# An antibody Fv against a Christensenella transcriptional regulatory protein

The binder covered a largely helical surface of a transcriptional regulatory protein from Christensenella. One helix presented valines and aromatic rings among charged residues, while an adjacent loop and the start of another helix formed a polar edge.

Target sequence: MGGWVPAIKRRKDGTFMRIMVDNLAVDIDNRTVRRGDEDIRLTAKEYEVLKYLALHKDKIVSRAELLEHVWDCDYDCFSNVVDVYIRFLRAKIDDGHQKKLIKTFRKQGYSLTA

Starting Fv: VH: QVQLQESGPGLVKPSETLSLTCTVSGFTYKKPFDHWVRQAPGKGLEWLGVIFDGESTYYNTPFTSRLTISVDTSKNQFSLKLSSVTAADTAVYYCARMEDRAFAHWGQGTLVTVSS VL: EIVLTQSPDFQSVTPKEKVTITCRASQSVDDWLHWYQQKPDQSPKLLIKHATTLESGIPSRFSGSGSGTDFTLTINSLEAEDAATYYCQQTVDLPVTFGQGTKLEIK

Predicted structure:
Amino acid sequence: MGGWVPAIKRRKDGTFMRIMVDNLAVDIDNRTVRRGDEDIRLTAKEYEVLKYLALHKDKIVSRAELLEHVWDCDYDCFSNVVDVYIRFLRAKIDDGHQKKLIKTFRKQGYSLTA
Amino acid sequence: QVQLQESGPGLVKPSETLSLTCTVSGFTYKKPFDHWVRQAPGKGLEWLGVIFDGESTYYNTPFTSRLTISVDTSKNQFSLKLSSVTAADTAVYYCARMEDRAFAHWGQGTLVTVSS
Amino acid sequence: EIVLTQSPDFQSVTPKEKVTITCRASQSVDDWLHWYQQKPDQSPKLLIKHATTLESGIPSRFSGSGSGTDFTLTINSLEAEDAATYYCQQTVDLPVTFGQGTKLEIK
Repeated sequence: MGGWVPAIKRRKDGTFMRIMVDNLAVDIDNRTVRRGDEDIRLTAKEYEVLKYLALHKDKIVSRAELLEHVWDCDYDCFSNVVDVYIRFLRAKIDDGHQKKLIKTFRKQGYSLTA
Repeated sequence: QVQLQESGPGLVKPSETLSLTCTVSGFTYKKPFDHWVRQAPGKGLEWLGVIFDGESTYYNTPFTSRLTISVDTSKNQFSLKLSSVTAADTAVYYCARMEDRAFAHWGQGTLVTVSS
Repeated sequence: EIVLTQSPDFQSVTPKEKVTITCRASQSVDDWLHWYQQKPDQSPKLLIKHATTLESGIPSRFSGSGSGTDFTLTINSLEAEDAATYYCQQTVDLPVTFGQGTKLEIK
């Protein structure tokens, strides 16, 4: 494993079946997301941002890192598009819930954490 | 329910700044994604940009150097400023509020003419 | 940026007939494709969101279908009040883009 990953059930080939953050479930194999009993419908880009954050659960992920991984932008690509997609994700995952799972670390980036 | 209303001068001189305000009424508990869209006479719809979280913005590429979108939460208003206008900026300007990634609420639109 | 191409640009239609308008995306937009109606001197009005979901208050003669790159707006029995310009819109990626519009007129 390249980075810290939360305890989840892994398949024998080393892939993740599901990543849990509090009551949020990210199913990598099926590309589905639930929070509690609510199915959450995401665009492809929203899902890729959330998956990347989930794979790096409890770590700070920079805007540049997300731009490179999700938007295939190199070091010359500067945009606040990441901030827009974080807000889209918060609208679907955090709004209406007392415990917020997507955290902002000023000037450092974002983290998915309980 | 949610209603939007554009206001501002209908005539702007070339090279000056176009300034519009959208007033929002009606109840909303969600943090809004508020957009500006324009339509030149006889032409299609052109997206200008979005404001969210009270101050964060994203602008369409042709406008990044001239466009400012801002919000005044105490007045339930958000505004557009477009600097250095030319006749090509003559259009009907709409404000719109996004719900579920669709533009569910639109203002009535206001025509801005750029002319000497 | 994702280009949306509508077809036809213009159509003159007899009342009570079925009308089909298409929208093709330059890359997949999944179902984050929406349809708007704009009557003369009015603002756009949301008809269908997420490719197939009819917005509240919109007559059931309107329907949407498709996913990915090819989408269709259907008016099953045209009414005179449906004379308008119709736009598709994608919101899967930024910038938000619209199709060029399809103008419907009554014969």

All complexes described here were modeled, so the contacts and binding outcomes are predictions rather than measurements. Numbering is sequential along each chain, not by an antibody scheme. Binder residues are marked VH or VL, and unmarked residues belong to the target. Each round mutated the incumbent, the best design up to that point, and was compared with it.

## The CDR-L1 edge and the central target helix

In round 1, VL D30->F was expected to hurt binding. The aspartate had only grazed target A44, and the variant could not be placed reliably on the target. So light a contact did not explain the loss, although a bulky nonpolar ring may have been a poor match for this polar edge. The starting design remained the incumbent.

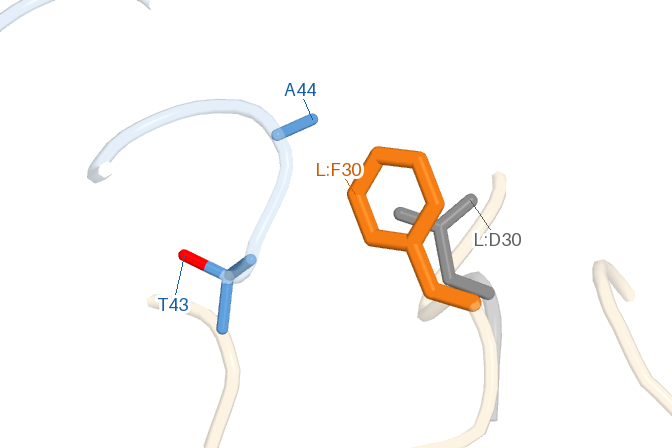
VL D30->F is overlaid on the incumbent's pose near target T43 and A44, with the old side chain gray, the new one orange and target residues blue. Throughout, dashed lines are the polar contacts of just the one model drawn; only those that persist from model to model count as bonds in the text.

Round 2 combined VH F52->P / VL D31->L, which was also expected to hurt. VH F52 had rested against target D83, V84 and R87, and VL D31 had formed a salt bridge with R41. No dependable complex emerged. Proline restricts the backbone and leucine cannot pair with arginine, so either mutation could have been responsible. Neither was kept.

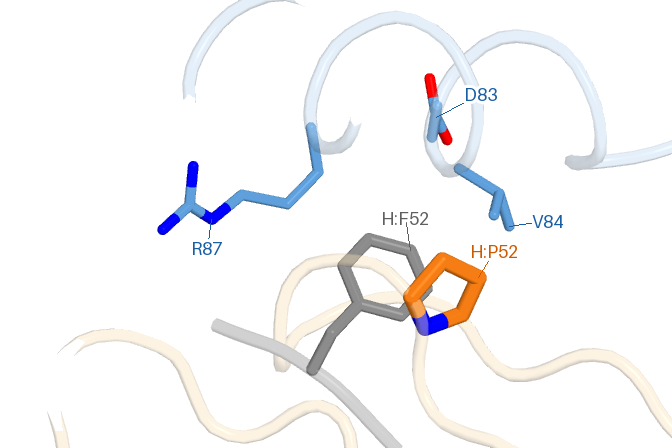
VH F52->P is overlaid on the incumbent's pose beside target D83, V84 and R87.

The pair in round 3, VH F33->Y / VL D93->A, was expected to hurt and was dropped. VH F33 had lain against target R87 and F88, while VL D93 had made a salt bridge with K45 and a hydrogen bond to Y85. The new geometry was uncertain. Alanine's lack of a carboxylate was a plausible cause, but the added tyrosine hydroxyl could not be excluded.

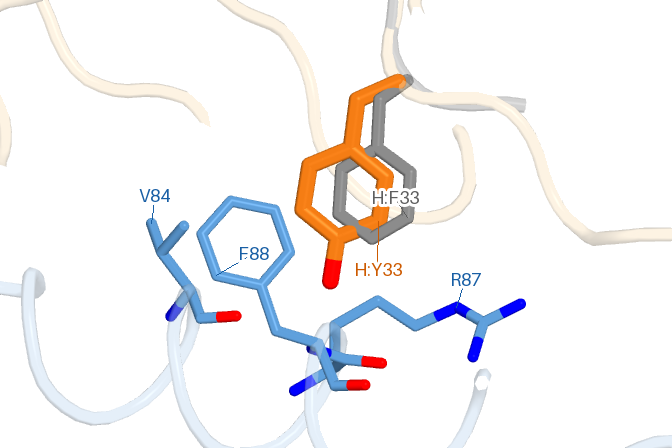
VH F33->Y is overlaid on the incumbent's pose beside target V84, R87 and F88.

In round 4, VL D30->E was expected to make little difference. The longer side chain reached target T43 and A44 and formed a hydrogen bond with the A44 backbone, yet these contacts brought no clear advantage, and the aspartate stayed. Together with round 1, this suggested that the position accepted either acid more readily than an aromatic ring.

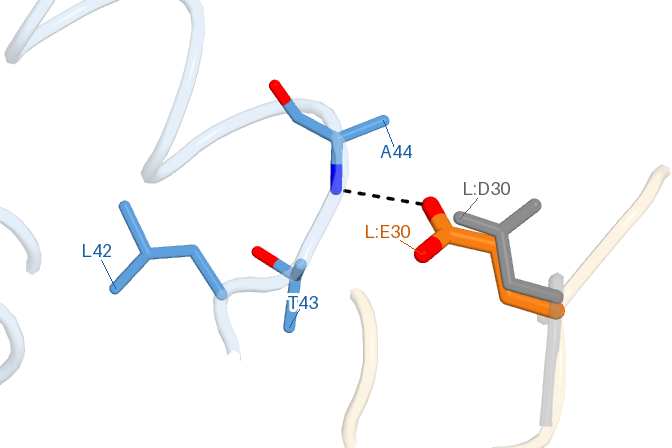
VL D30->E is shown with target L42, T43 and A44.

Round 5 introduced VH D53->I / VL L94->Y, a combination expected to hurt severely. VH D53 had formed a salt bridge with target R87, and VL L94 had nestled against V81, V84 and Y85. The variant had no well-defined placement and was discarded. Isoleucine removed the charge and tyrosine may have crowded the hydrophobic patch, but their effects were not separated.

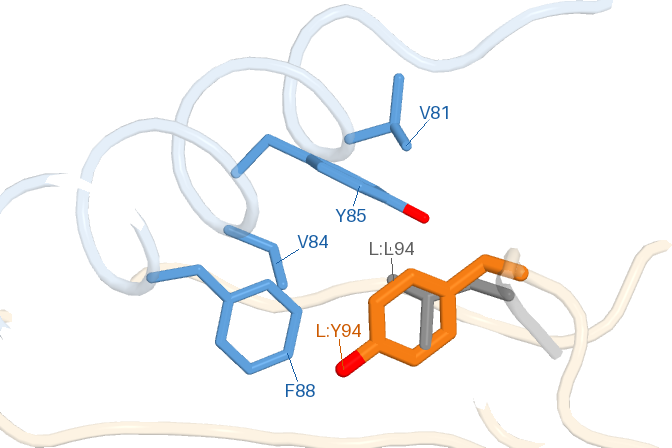
VL L94->Y is shown with target V81, V84, Y85 and F88.

VL D31->T, in round 6, was expected to help. The salt bridge to target R41 gave way to a hydrogen bond with the same residue. A small neutral hydroxyl may have satisfied the arginine at a lower cost in shed water than a carboxylate. This variant became the incumbent.

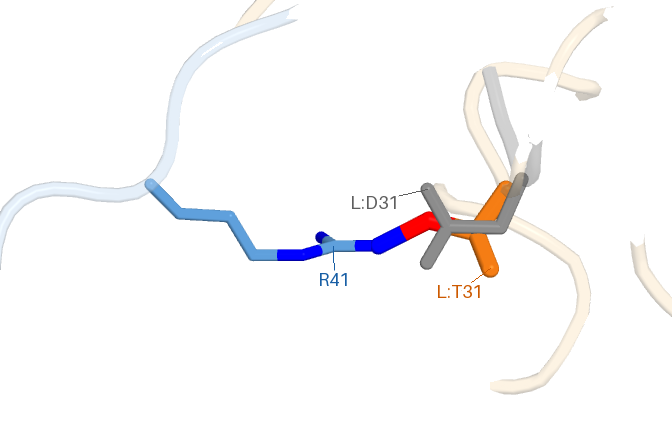
VL D31->T is shown with target R41.

## The CDR-H2 and CDR-H3 contacts

In round 7, VH F52->Y / VH R101->S was expected to hurt greatly. VH F52 had covered target D83, V84 and R87. VH R101 had formed a salt bridge with E46 and leaned on F88, while lying near the like charge of K92. The variant gave no trustworthy pose and was not kept. Serine could not replace the salt bridge, which offered one explanation.

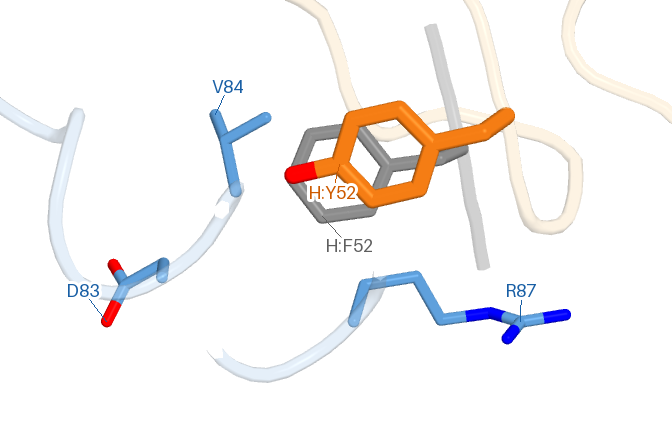
VH F52->Y is shown with target D83, V84 and R87.

Round 8 tested VH Y58->R / VH R101->F, again expected to hurt badly. VH Y58 had contacted target N80, V81 and V84, a mostly nonpolar spot that probably suited arginine poorly. Phenylalanine at VH 101 offered a ring for F88 but no charge for E46. The new contacts could not be established, and the incumbent stood.

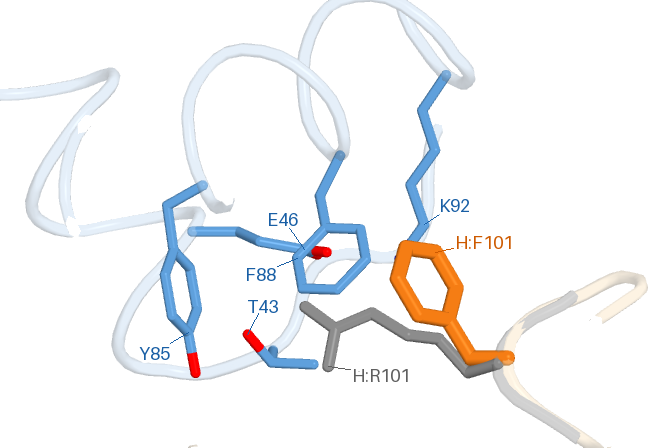
VH R101->F is overlaid on the incumbent's pose near target E46, F88 and K92.

On its own in round 9, VH R101->T was expected to hurt severely. The variant lacked a reliable pose and was rejected, but it showed that replacing this arginine could suffice for a large predicted loss. Serine, phenylalanine and threonine all lacked a positive charge, pointing to the salt bridge with target E46 as the likely common factor.

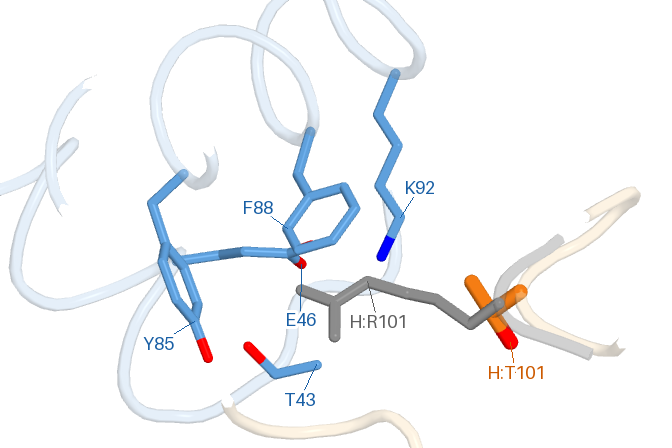
VH R101->T is overlaid on the incumbent's pose near target E46, F88 and K92.

## CDR-L3 and the VH loops

Round 10 paired VH T57->S / VL V92->E, which was expected to help substantially. VH S57 preserved the backbone hydrogen bond to target N80. VL E92 stayed against T43, exchanging the valine's backbone hydrogen bond to Y85 for a bond to the backbone of A44. Elsewhere, VH K31 gained a backbone hydrogen bond to R87. Carboxylates suit the exposed amides at the start of a helix, which may explain the gain, although neither mutation was tested alone. Both were carried forward.

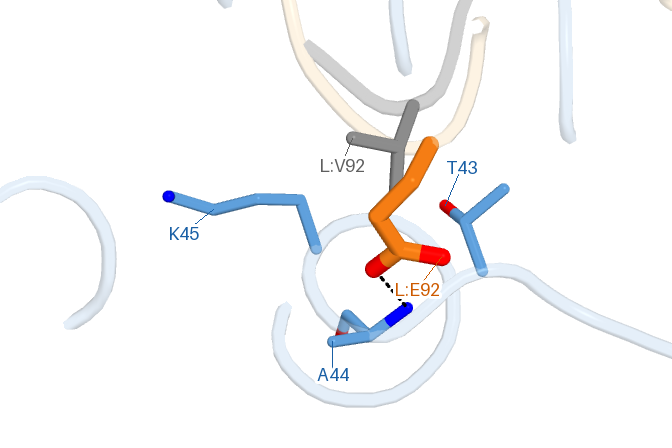
VL V92->E is shown with target T43, A44 and K45.

In round 11, VH K30->E / VH R101->K was expected to help further, and both mutations entered the incumbent. VH 30 only brushed target R87 before and after. VH K101 kept the salt bridge to E46 but no longer touched F88 or approached K92, and VH F52 gained a backbone hydrogen bond to R87. Less repulsion from K92, a more favorable charge near R87, or both may have contributed.

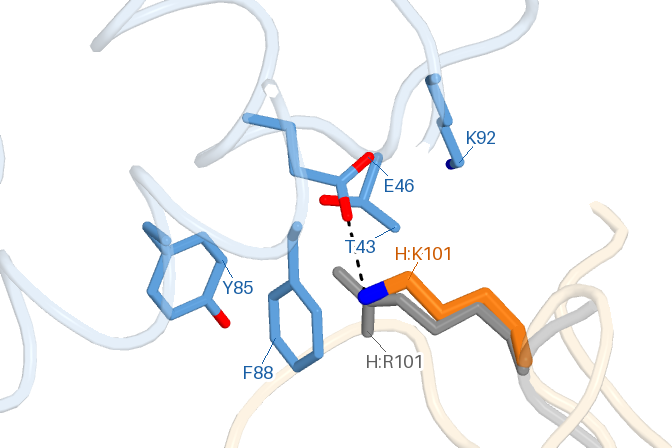
VH R101->K is shown with target E46, F88 and K92.

VH K31->R / VL E92->N, in round 12, was expected to hurt greatly. VH R31 lost the lysine's backbone hydrogen bond to target R87 and found no lasting contact. The pose shifted, and VL N92 left T43 and A44 to hydrogen bond with S79. VH F52 also lost its backbone bond to R87, and VL D93 its polar links to K45 and Y85. The disruption thus spread well beyond the mutated sites, and the pair was dropped.

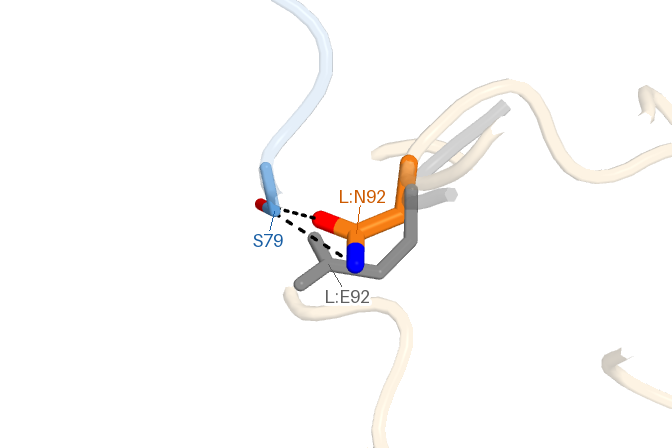
VL E92->N is shown near target S79, with the incumbent overlaid on the variant's pose.

Round 13 brought VL W32->Y / VL D93->Q, also expected to hurt severely. VL W32 had spanned target R41, L42 and T43, and VL D93 had engaged K45 and Y85. The Fv adopted a different pose, with VL Y32 hydrogen bonded to the Y75 backbone and VL Q93 against N80. The smaller ring, the missing charge or both probably released the polar edge. The incumbent was retained.

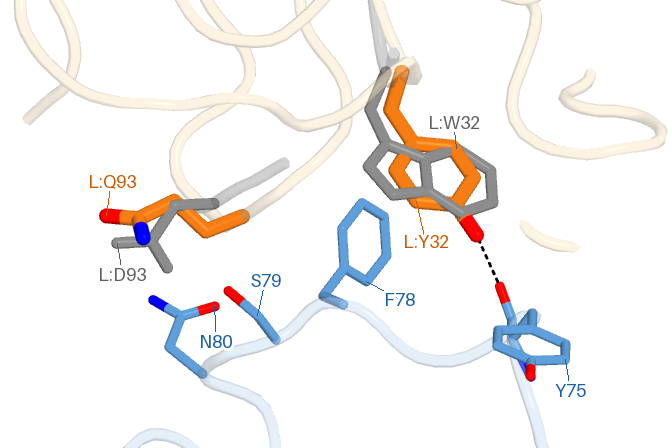
VL W32->Y / VL D93->Q is shown near target Y75, F78, S79 and N80, with the incumbent overlaid on the variant's pose.

In round 14, VL E92->Y / VL V96->L was expected to hurt badly and was not adopted. VL Y92 still touched target T43 but lacked the bond to the A44 backbone. As the pose moved, VH F33 lost contact with A91, VH F52 its backbone bond to R87, and VL D93 its salt bridge with K45. This fitted an anchoring role for the glutamate. VL 96 had no persistent target contact in either form, though leucine could have acted indirectly.

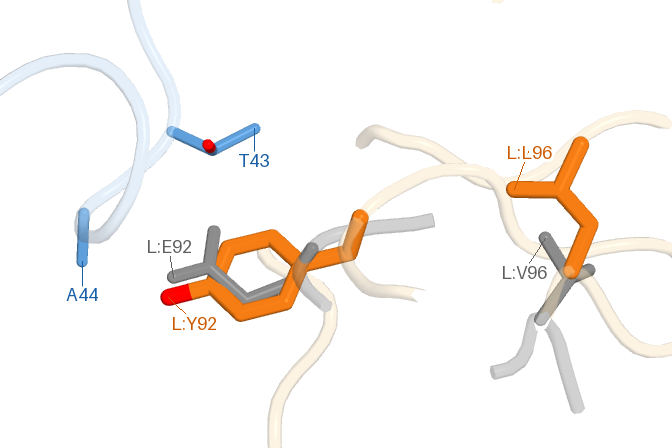
VL E92->Y / VL V96->L is shown with target T43 and A44.

VH F52->E, in round 15, was expected neither to help nor to hurt appreciably. The glutamate stayed against target R87 but gave up D83, V84 and the backbone bond to R87. VH K31 also lost its bond to R87, VH Y58 its contact with N80, and VL L94 its contact with V84. VH D53 regained a salt bridge with R87, which may have offset these losses. The phenylalanine was kept.

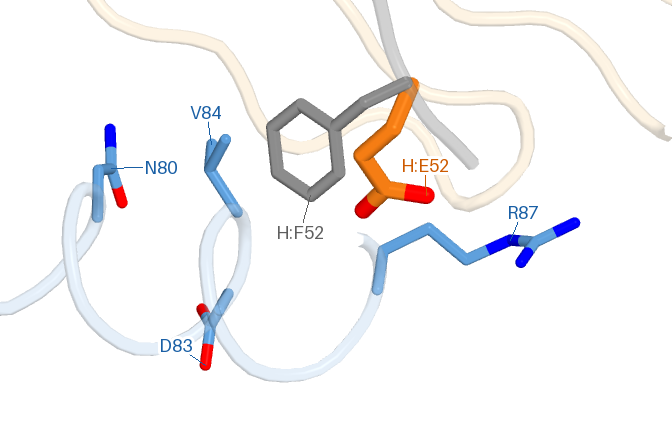
VH F52->E is shown with target N80, D83, V84 and R87.

## The whole interface

The round 11 design ranked highest and was predicted to bind far better than the start. It carried VH K30->E / VH T57->S / VH R101->K / VL D31->T / VL V92->E.

Final Fv: VH: QVQLQESGPGLVKPSETLSLTCTVSGFTYEKPFDHWVRQAPGKGLEWLGVIFDGESSYYNTPFTSRLTISVDTSKNQFSLKLSSVTAADTAVYYCARMEDKAFAHWGQGTLVTVSS VL: EIVLTQSPDFQSVTPKEKVTITCRASQSVDTWLHWYQQKPDQSPKLLIKHATTLESGIPSRFSGSGSGTDFTLTINSLEAEDAATYYCQQTEDLPVTFGQGTKLEIK

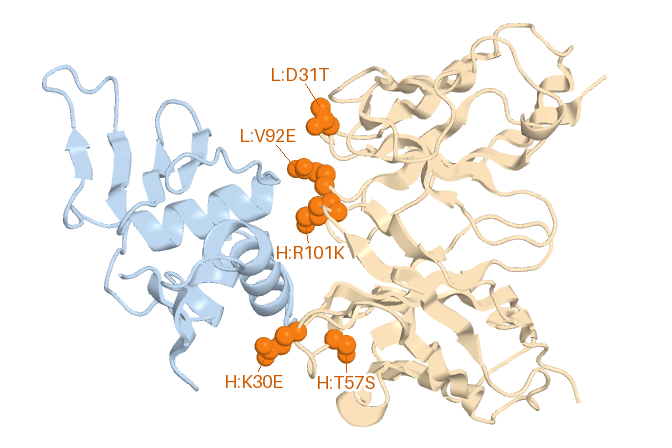
The final complex is shown with the target pale blue, the binder pale orange and side chains that differ from the start as orange spheres.

At the polar edge, the predictions favored a positive side chain at VH 101 for target E46 and a small hydrogen-bonding residue at VL 31 for R41. An acid suited VL 30, which also paired with R41 in the final model. On the evidence of paired mutations only, they favored glutamate at VL 92 for the A44 backbone, aspartate at VL 93 for K45 and Y85, and tryptophan at VL 32 across R41 to T43.

Along the central helix, the favored design laid VH F33, VH Y58, VH M98 and VL L94 over the patch formed by V81, V84, Y85 and F88, while VH 52 accepted either phenylalanine or glutamate beside R87. The predictions argued most directly against a neutral residue at VH 101 and phenylalanine at VL 30. More tentatively, they disfavored removing the CDR-L3 acids or placing extra bulk or charge against the valines from VL 94 and VH 58.